Designing a nanobody against a LUD domain-containing protein

The starting design was a 117-residue nanobody (VHH), set against a LUD domain-containing protein from Geminicoccaceae, whose sequence here may be a single domain. All structures and binding effects below are model predictions, not experimental findings.

Target sequence: MKQDDTSRETILRRIREQIGRSPDEDARARERVHAHLASLEPNIVPARGQGDDEHRQRVFTERAQSVQAEVQRVRSWGDIPPAVSAWLRLHNLPQKLVMAPDARLGEAGWNSQPLLRVRSGAAEDEDVNGLTIAESGVAETGTLCLASAPERPTLLAWLPENSIIALPSSRIVPAYEDALRLYSEEHESPPRSINFITGPSRTGDIGQKLELGAHGPRRLLILIIDEA

Starting nanobody: EVQLVESGGGLVQPGGSLRLSCAASGGTSKKNMMGWFRQAPGKEREFVAAIFLGSGVTAYADSVKGRFTISADNSKNTAYLQMNSLKPEDTAVYYCAKLSSGGEFDWGQGTLVTVSS

Predicted structure:
């Protein structure tokens, strides 16, 4: 009889069981993830299944808000300029903006906001408000995935004190591995950088890209675009 | 088919360090990424770190930035996770993962890390 196998072994066995090392639990989790992803094409997977999409978007919003990001929904790219202008007014911020030189932003209709001064390009030290587009969003943590590209300079999300990030609702995925897989499927080569942002930074937060010496944004607005 | 073998897990005191290794063998795949994920009791699996093998570009979850470092030795098809300043919250089963050419992750069997006095 191995009567208590020693309480130590019993405790270790229970820990292993509770950590989800059960083959059945792992297999079920993998099957659910694989079945969901296999039912959709890679670049449209997050947009299919309305009930699943609405749930995923709600979870993303709740998690992002729980880490002090502000989240707004807009119907289309054309609704971004008035949303940005209103948000800047709400916070008594300058009506000035540097945005990524991405056509989706450039074609949004900024002339509808004549008091907002918009520049397209990379962030500079004097820029206080920046706008760019996330590669994807991770619902389980409210996290934005930002991959570098010529049309989306890396520092736009970090250098300005106030960061606004557009996120097509169709690009909200369940987990980090889904975001990484989606990037790898859509791109032949790795980016020069890929970063995950979960909420705004606090003053003195050095968890951002240390090699750049930049601090993270103090305010973060996420604009989820429904008709992207 | 890729096989992933983790090693280096164990019991460590808070503030201590561990180095995890993940050796990949088998399979043919494009240059892609390897990473580490973890799952603590009662929680969903979460991302820890990833490295793109060709460029060496890395990404980290906020909870481990500054404490964990991912690296790779391409000649050995091995990824490493150096874990410093360990906290009880880092207790989890750590899984190595590699993104295959088919767009799915291959997963290791996991190695247990326990951070406890």
């Amino acid at each position: 009889m191995k009567q208590d196998d020693t309480s130590r072994e019993t405790i270790l066995r229970r820990i292993r069981e509770q950590i989800g090392r059960s083959p059945d639990e792992d297999a079920r989790a993998r099957e659910r993830v694989h079945a969901h992803l296999a039912s959709l094409e890679p670049n449209i997977v997050p947009a299919r299944g309305q009930g699943d999409d609405e749930h995923r978007q709600r979870v993303f919003t709740e998690r992002a808000q729980s880490v002090q990001a502000e989240v707004q929904r807009v119907r289309s790219w054309g609704d971004i300029p008035p949303a940005v202008s209103a948000w800047l007014r709400l916070h008594n911020l300058p009506q000035k903006l540097v945005m990524a030189p991405d056509a989706r932003l450039g074609e949004a209709g900024w002339n509808s906001q004549p008091l907002l001064r918009v520049r397209s390009g990379a962030a500079e030290d004097e820029d206080v408000n920046g706008l760019t587009i996330a590669e994807s969003g991770v619902a389980e943590t409210g996290t934005l995935c930002l991959a570098s590209a010529p049309e989306r300079p890396t520092l736009l999300a970090w250098l300005p004190e106030n960061s606004i990030i557009a996120l097509p609702s169709s690009r909200i995925v369940p987990a980090y591995e889904d975001a990484l897989r989606l990037y790898s499927e859509e791109h032949e080569s790795p980016p020069r950088s890929i970063n995950f942002i979960t909420g705004p930074s606090r003053t003195g937060d050095i968890g951002q890209k240390l090699e750049l010496g930049a601090h993270g944004p103090r305010r973060l607005l996420i604009l989820i675009i429904d008709e992207a | 088919e890729v096989q992933l073998v983790e090693s280096g897990g164990g019991l460590v005191q808070p503030g201590g360090s561990l180095r995890l290794s993940c050796a990949a063998s088998g399979g043919t795949s494009k240059k892609n990424m390897m990473g580490w994920f973890r799952q603590a009791p009662g929680k969903e699996r979460e991302f820890v770190a990833a490295i793109f093998l060709g460029s060496g570009v890395t990404a980290y979850a906020d909870s481990v930035k500054g404490r964990f470092t991912i690296s790779a030795d391409n000649s050995k098809n091995t990824a490493y996770l150096q874990m410093n300043s360990l906290k009880p919250e880092d207790t989890a089963v750590y899984y190595c993962a590699k993104l295959s050419s088919g767009g799915e992750f291959d997963w290791g069997q996991g190695t247990l890390v326990t951070v406890s006095s």

Numbering runs sequentially along each chain rather than by an antibody scheme. The nanobody used both its framework and its CDR loops to cover a target helix and the loop and strand beyond it. Along the helix, binder F37 and F105 lay against target E177, with which binder R45 formed a salt bridge. Binder M33 met target L180, binder L99 met R181, and binder F47 spanned Y176, L180 and F196. In CDR2, F52 rested on target P190 and P191, V57 on R192 and S193, and A59 on F196. Each trial altered the working design, meaning the best one up to that point.

1. The predicted affinity conferred by F52M with F105V trailed that of the starting design. Binder F52 in CDR2 had covered target P190 and P191, and F105 in CDR3 had leaned on E177. The variant could not be placed reliably, so its contacts were unknown. Losing flat aromatic surface may have hurt at either site, but the pair could not show which.

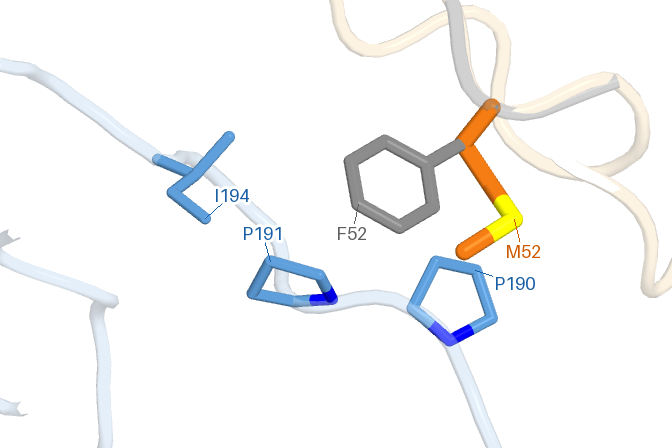
F52M overlaid on the earlier pose near target P190, P191 and I194, with the old side chain gray, the new one orange and target residues blue. Dashes in these pictures mark polar contacts in a single prediction; the text goes by what most predictions agree on, which may be fewer bonds.

2. Against the working design, G103A with F105L was predicted to leave the nanobody a poorer binder. G103 in CDR3 had only grazed target R181 and E185, while F105 packed against E177. No dependable pose emerged. Alanine restricts the backbone more than glycine does, and leucine lacks a ring face, so either change could have been responsible.

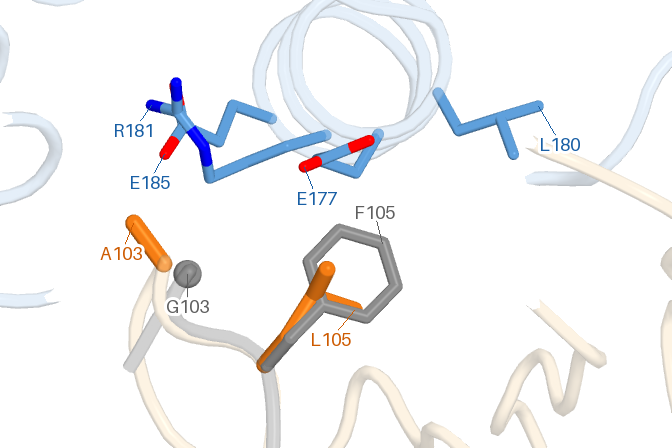
G103A and F105L overlaid on the earlier pose near target E177, L180, R181 and E185.

3. Against the target, L99E made for a worse binder in the prediction. Binder L99 in CDR3 had packed against target R181, and the variant had no well-defined placement. Glutamate beside arginine might suggest a salt bridge, but arginine also has a hydrocarbon stem. Leucine probably used that surface, where a charge would be costly to bury.

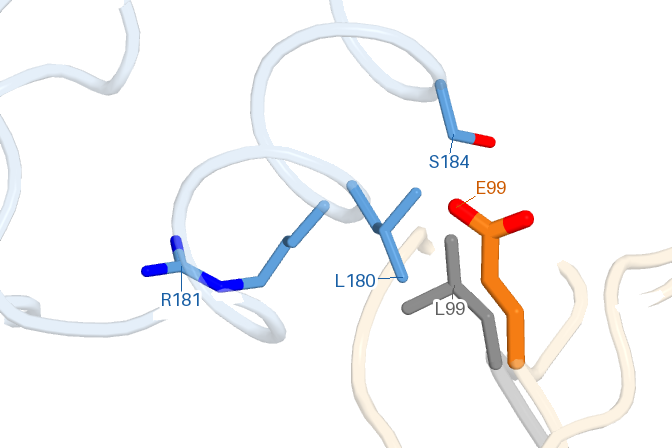
L99E overlaid on the earlier pose beside target L180, R181 and S184.

4. The K31H mutant looked like a large improvement in predicted binding. K31 in CDR1 had held no stable contact. Histidine hydrogen-bonded to the backbone of target S184 and H187 and nestled against S184, E188, S189 and P190. A compact ring with polar nitrogens plausibly suited the junction of helix and loop better than a long, mobile lysine. The pose shifted, with binder K30 gaining hydrogen bonds to the backbone of target S184 and E185, and binder V93 reaching target I11. K31H was carried forward.

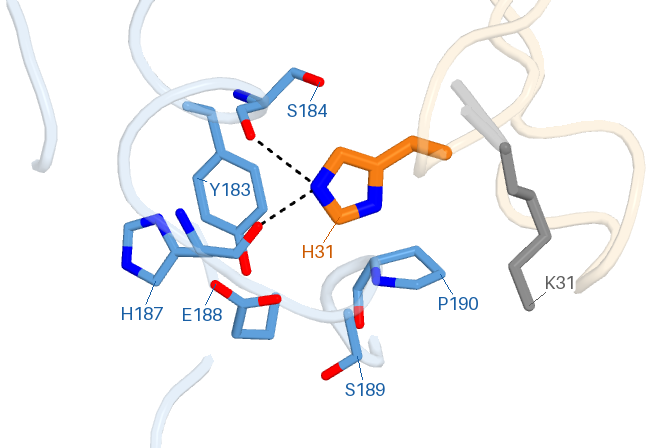
K31H, with the old binder overlaid on the new pose, among target S184, H187, E188, S189 and P190.

5. Predicted affinity after F52Y and F105N stood far below that of the working design. The binder's phenylalanines had covered target P190 and P191 from position 52, and E177 from position 105. The model could not settle on a pose. Tyrosine kept the ring but added a hydroxyl, while asparagine replaced a ring with a small polar group. The loss could not be assigned to either alone.

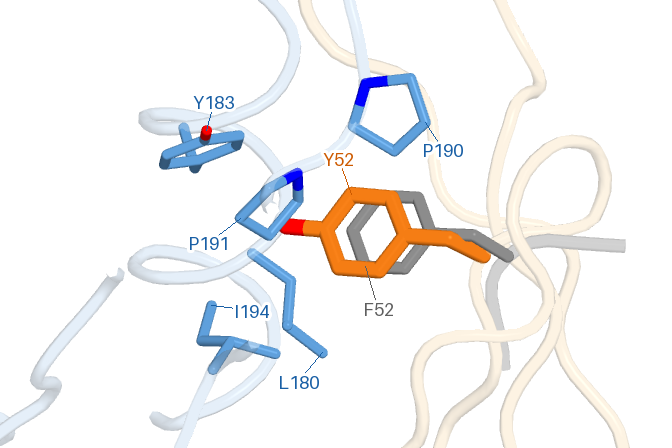
F52Y overlaid on the earlier pose near target L180, Y183, P190, P191 and I194.

6. The predicted affinity conferred by L99M roughly equalled that of the working design. Methionine kept leucine's contact with target R181 and extended to L180 and S184. As the pose moved, however, binder K30 lost its bond to the E185 backbone, and binder E44 and L112 left target P46 and I15. The gains and losses may have cancelled, and L99 stayed.

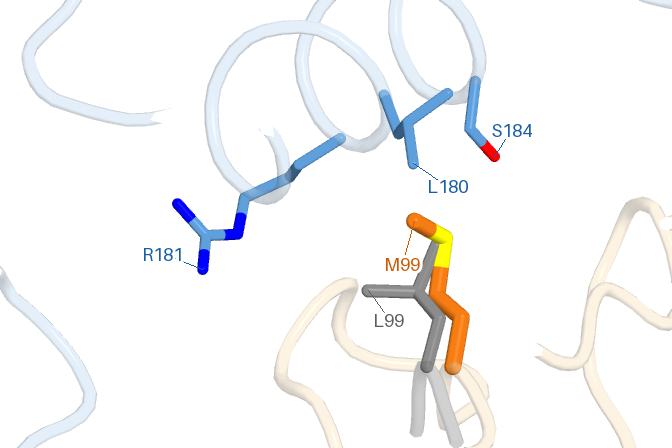
L99M beside target L180, R181 and S184.

7. Against the working design, S55I was predicted to leave the nanobody a much poorer binder. S55 in CDR2 had only brushed target P190, and the variant found no reliable pose. So light a contact did not explain the loss. A bulky, branched side chain may have crowded the target or disturbed the glycine-flanked turn of CDR2.

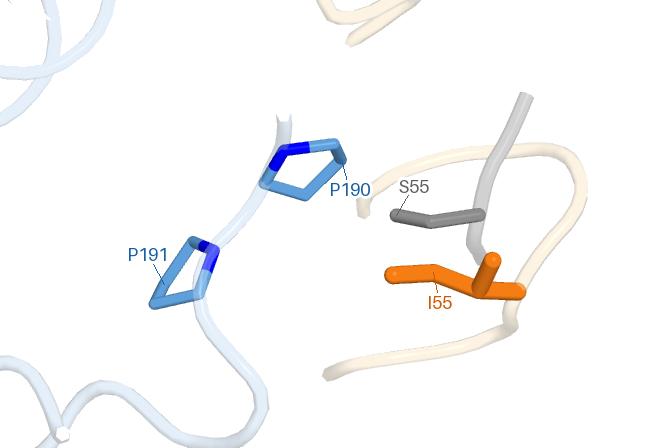
S55I near target P190 and P191.

8. Against the target, F52I made for a far worse predicted binder. The phenylalanine had lain on target P190 and P191, whereas the isoleucine variant could not be positioned with confidence. Here position 52 changed alone, and hydrophobicity was evidently not enough. Proline rings stack well against aromatic faces, which a branched aliphatic chain cannot supply.

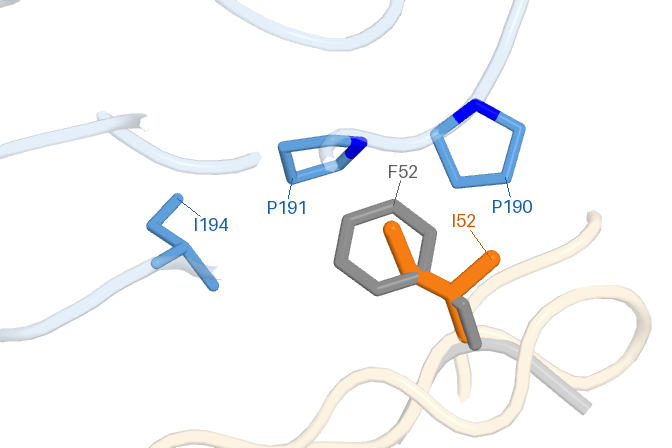
F52I overlaid on the earlier pose near target P190, P191 and I194.

9. The L99P mutant looked like a long step backward in the prediction. No trustworthy pose replaced the one in which binder L99 met target R181. Proline has less reach, lacks a backbone NH and may have distorted the base of CDR3. Together with the glutamate and methionine results, this suggested a need for an extended nonpolar side chain.

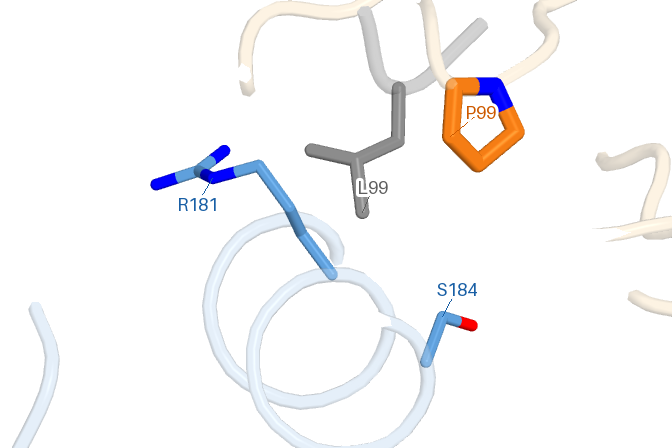
L99P near target R181 and S184.

10. Predicted affinity after V57T and F105W stood above that of the working design. In CDR2, T57 kept valine's packing against target S193 and added a hydrogen bond to the P191 backbone. In CDR3, W105 retained the contact with target E177, hydrogen-bonded to its backbone and reached L180. Each new side chain offered a donor while preserving or enlarging the old shape, though their shares of the gain could not be separated. The pose shifted, releasing binder E44, V93 and L112 from target P46, I11 and I15. Both changes were kept.

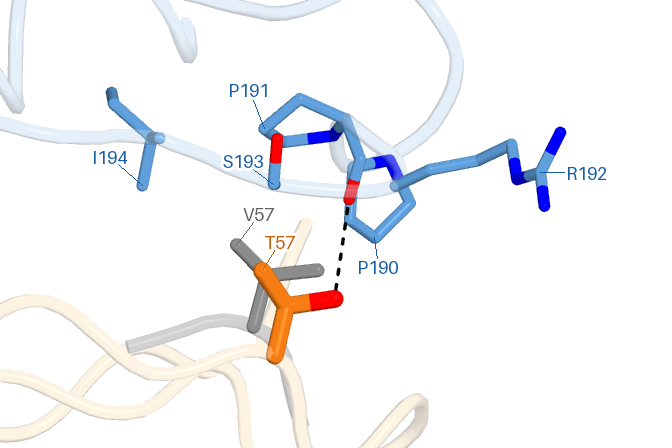
V57T beside target P190, P191, R192, S193 and I194.

11. The predicted affinity conferred by M33L exceeded that of the working design. This CDR1 position packed against target L180 before and after, although the pose moved, so the contacts did not account for the gain. Leucine is less flexible than methionine and may have fitted the same nonpolar spot at a lower cost in lost motion. M33L joined the working design.

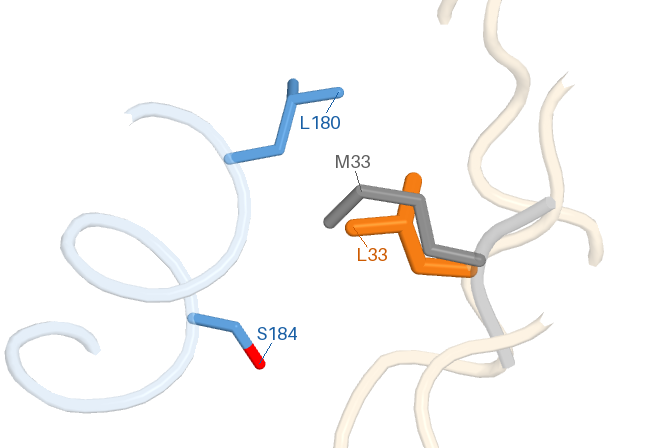
M33L beside target L180 and S184.

12. Against the working design, T58E was predicted to leave binding essentially unchanged. Despite a shift in pose, both threonine and glutamate at this CDR2 position made only glancing contact with target I194. The side chain probably faced solvent, where a charge would matter little. T58 was retained.

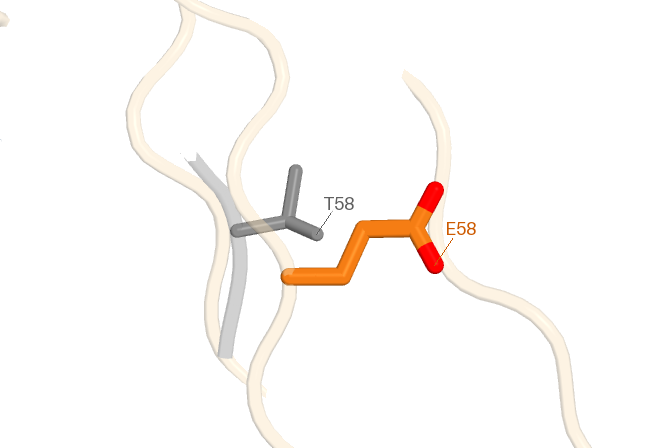
T58E, with no target residue close enough to be drawn.

13. Against the target, F52M, this time alone, made for a much worse predicted binder. The ring that had covered target P190 and P191 was gone, and no convincing pose remained. Flexible methionine thus failed as branched isoleucine had, strengthening the inference that the prolines favored an aromatic face.

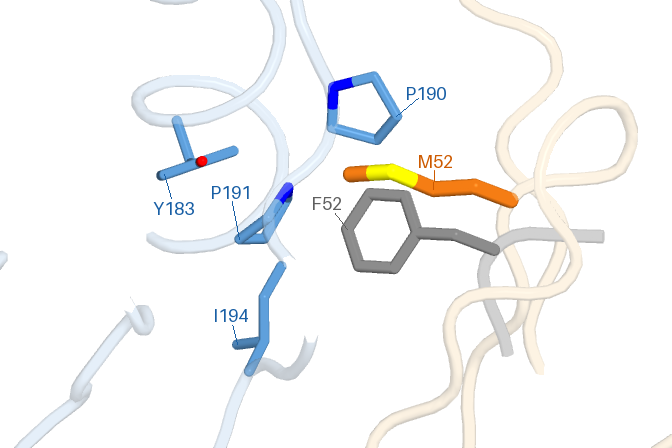
F52M near target Y183, P190, P191 and I194.

14. The K30L mutant looked like a major setback for predicted binding. In the working design, K30 in CDR1 hydrogen-bonded to the backbone of target S184 and H187 and formed a salt bridge with E188. Leucine, with neither charge nor a side-chain donor, made no lasting contact. In the shifted pose, binder F47 took up contact with target L180 while L33 lost it. The lysine had probably helped anchor CDR1 at the helix end.

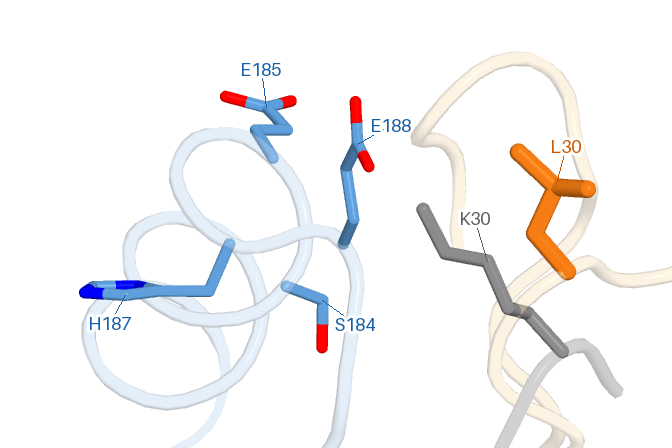
K30L near target S184, E185, H187 and E188.

15. Predicted affinity after H31Q and A59Y stood far below that of the working design. Binder H31 had packed against target S184 and E188 through P190 while bonding to the H187 backbone, and A59 in CDR2 had sat against I194 and F196. The variant's placement was uncertain. Glutamine may have missed the ring's packing, or tyrosine may have been too large for alanine's place; the trial could not distinguish these.

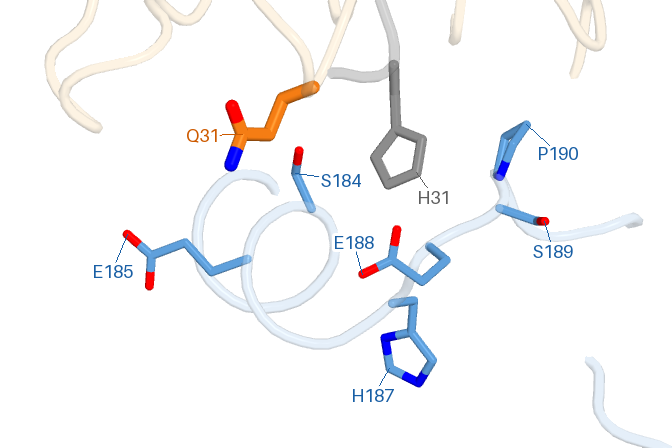
H31Q overlaid on the earlier pose among target S184, H187, E188, S189 and P190.

16. The predicted affinity conferred by F52W with G103K about matched that of the working design. Binder W52 still covered target P190 and P191 and also reached L180 and I194. G103 had made a backbone hydrogen bond to target R181, whereas K103 only skimmed R181 and E185. The pose moved, costing binder K30 its bonds to the S184 and H187 backbone and A59 its contact with I194. Tryptophan appeared tolerable in this pairing, but its own effect was unresolved, and neither change was kept.

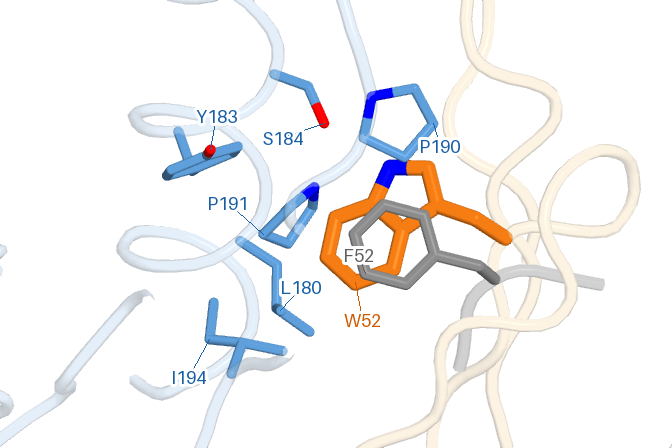
F52W among target L180, Y183, S184, P190, P191 and I194.

The best design overall was the one reached in trial 11, carrying K31H, M33L, V57T and F105W. It was predicted to bind far better than the start, with a confidently modelled interface.

Final nanobody: EVQLVESGGGLVQPGGSLRLSCAASGGTSKHNLMGWFRQAPGKEREFVAAIFLGSGTTAYADSVKGRFTISADNSKNTAYLQMNSLKPEDTAVYYCAKLSSGGEWDWGQGTLVTVSS

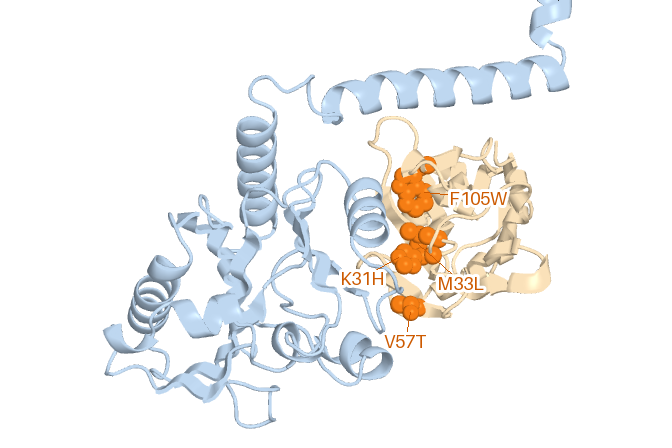
The final complex, with the target pale blue, the binder pale orange and the side chains that differ from the start as orange spheres.

The predictions favored a binder that combined close packing with hydrogen bonds to the target's backbone. Where the target helix gave way to the loop, from S184 to P190, they favored lysine at binder position 30 for the backbone and E188, and histidine at 31 for both packing and bonding. Target P190 and P191 appeared to want an aromatic face at 52, with phenylalanine the best supported.

Along the helix, the predictions favored leucine at binder position 33 against target L180, and leucine or methionine at 99 against R181. Tryptophan at 105, bonding to the E177 backbone, and threonine at 57, bonding to the P191 backbone, were favored as a pair. Framework F37, R45 and W107 around target E177, and F47 against Y176 and F196, also carried the interface but were never varied.

The predictions argued against aliphatic replacements at binder position 52, glutamate or proline at 99, isoleucine at 55 and leucine at 30. Smaller residues at 105, alanine at 103, glutamine at 31 and tyrosine at 52 or 59 fared poorly only in pairs, so those warnings were less certain.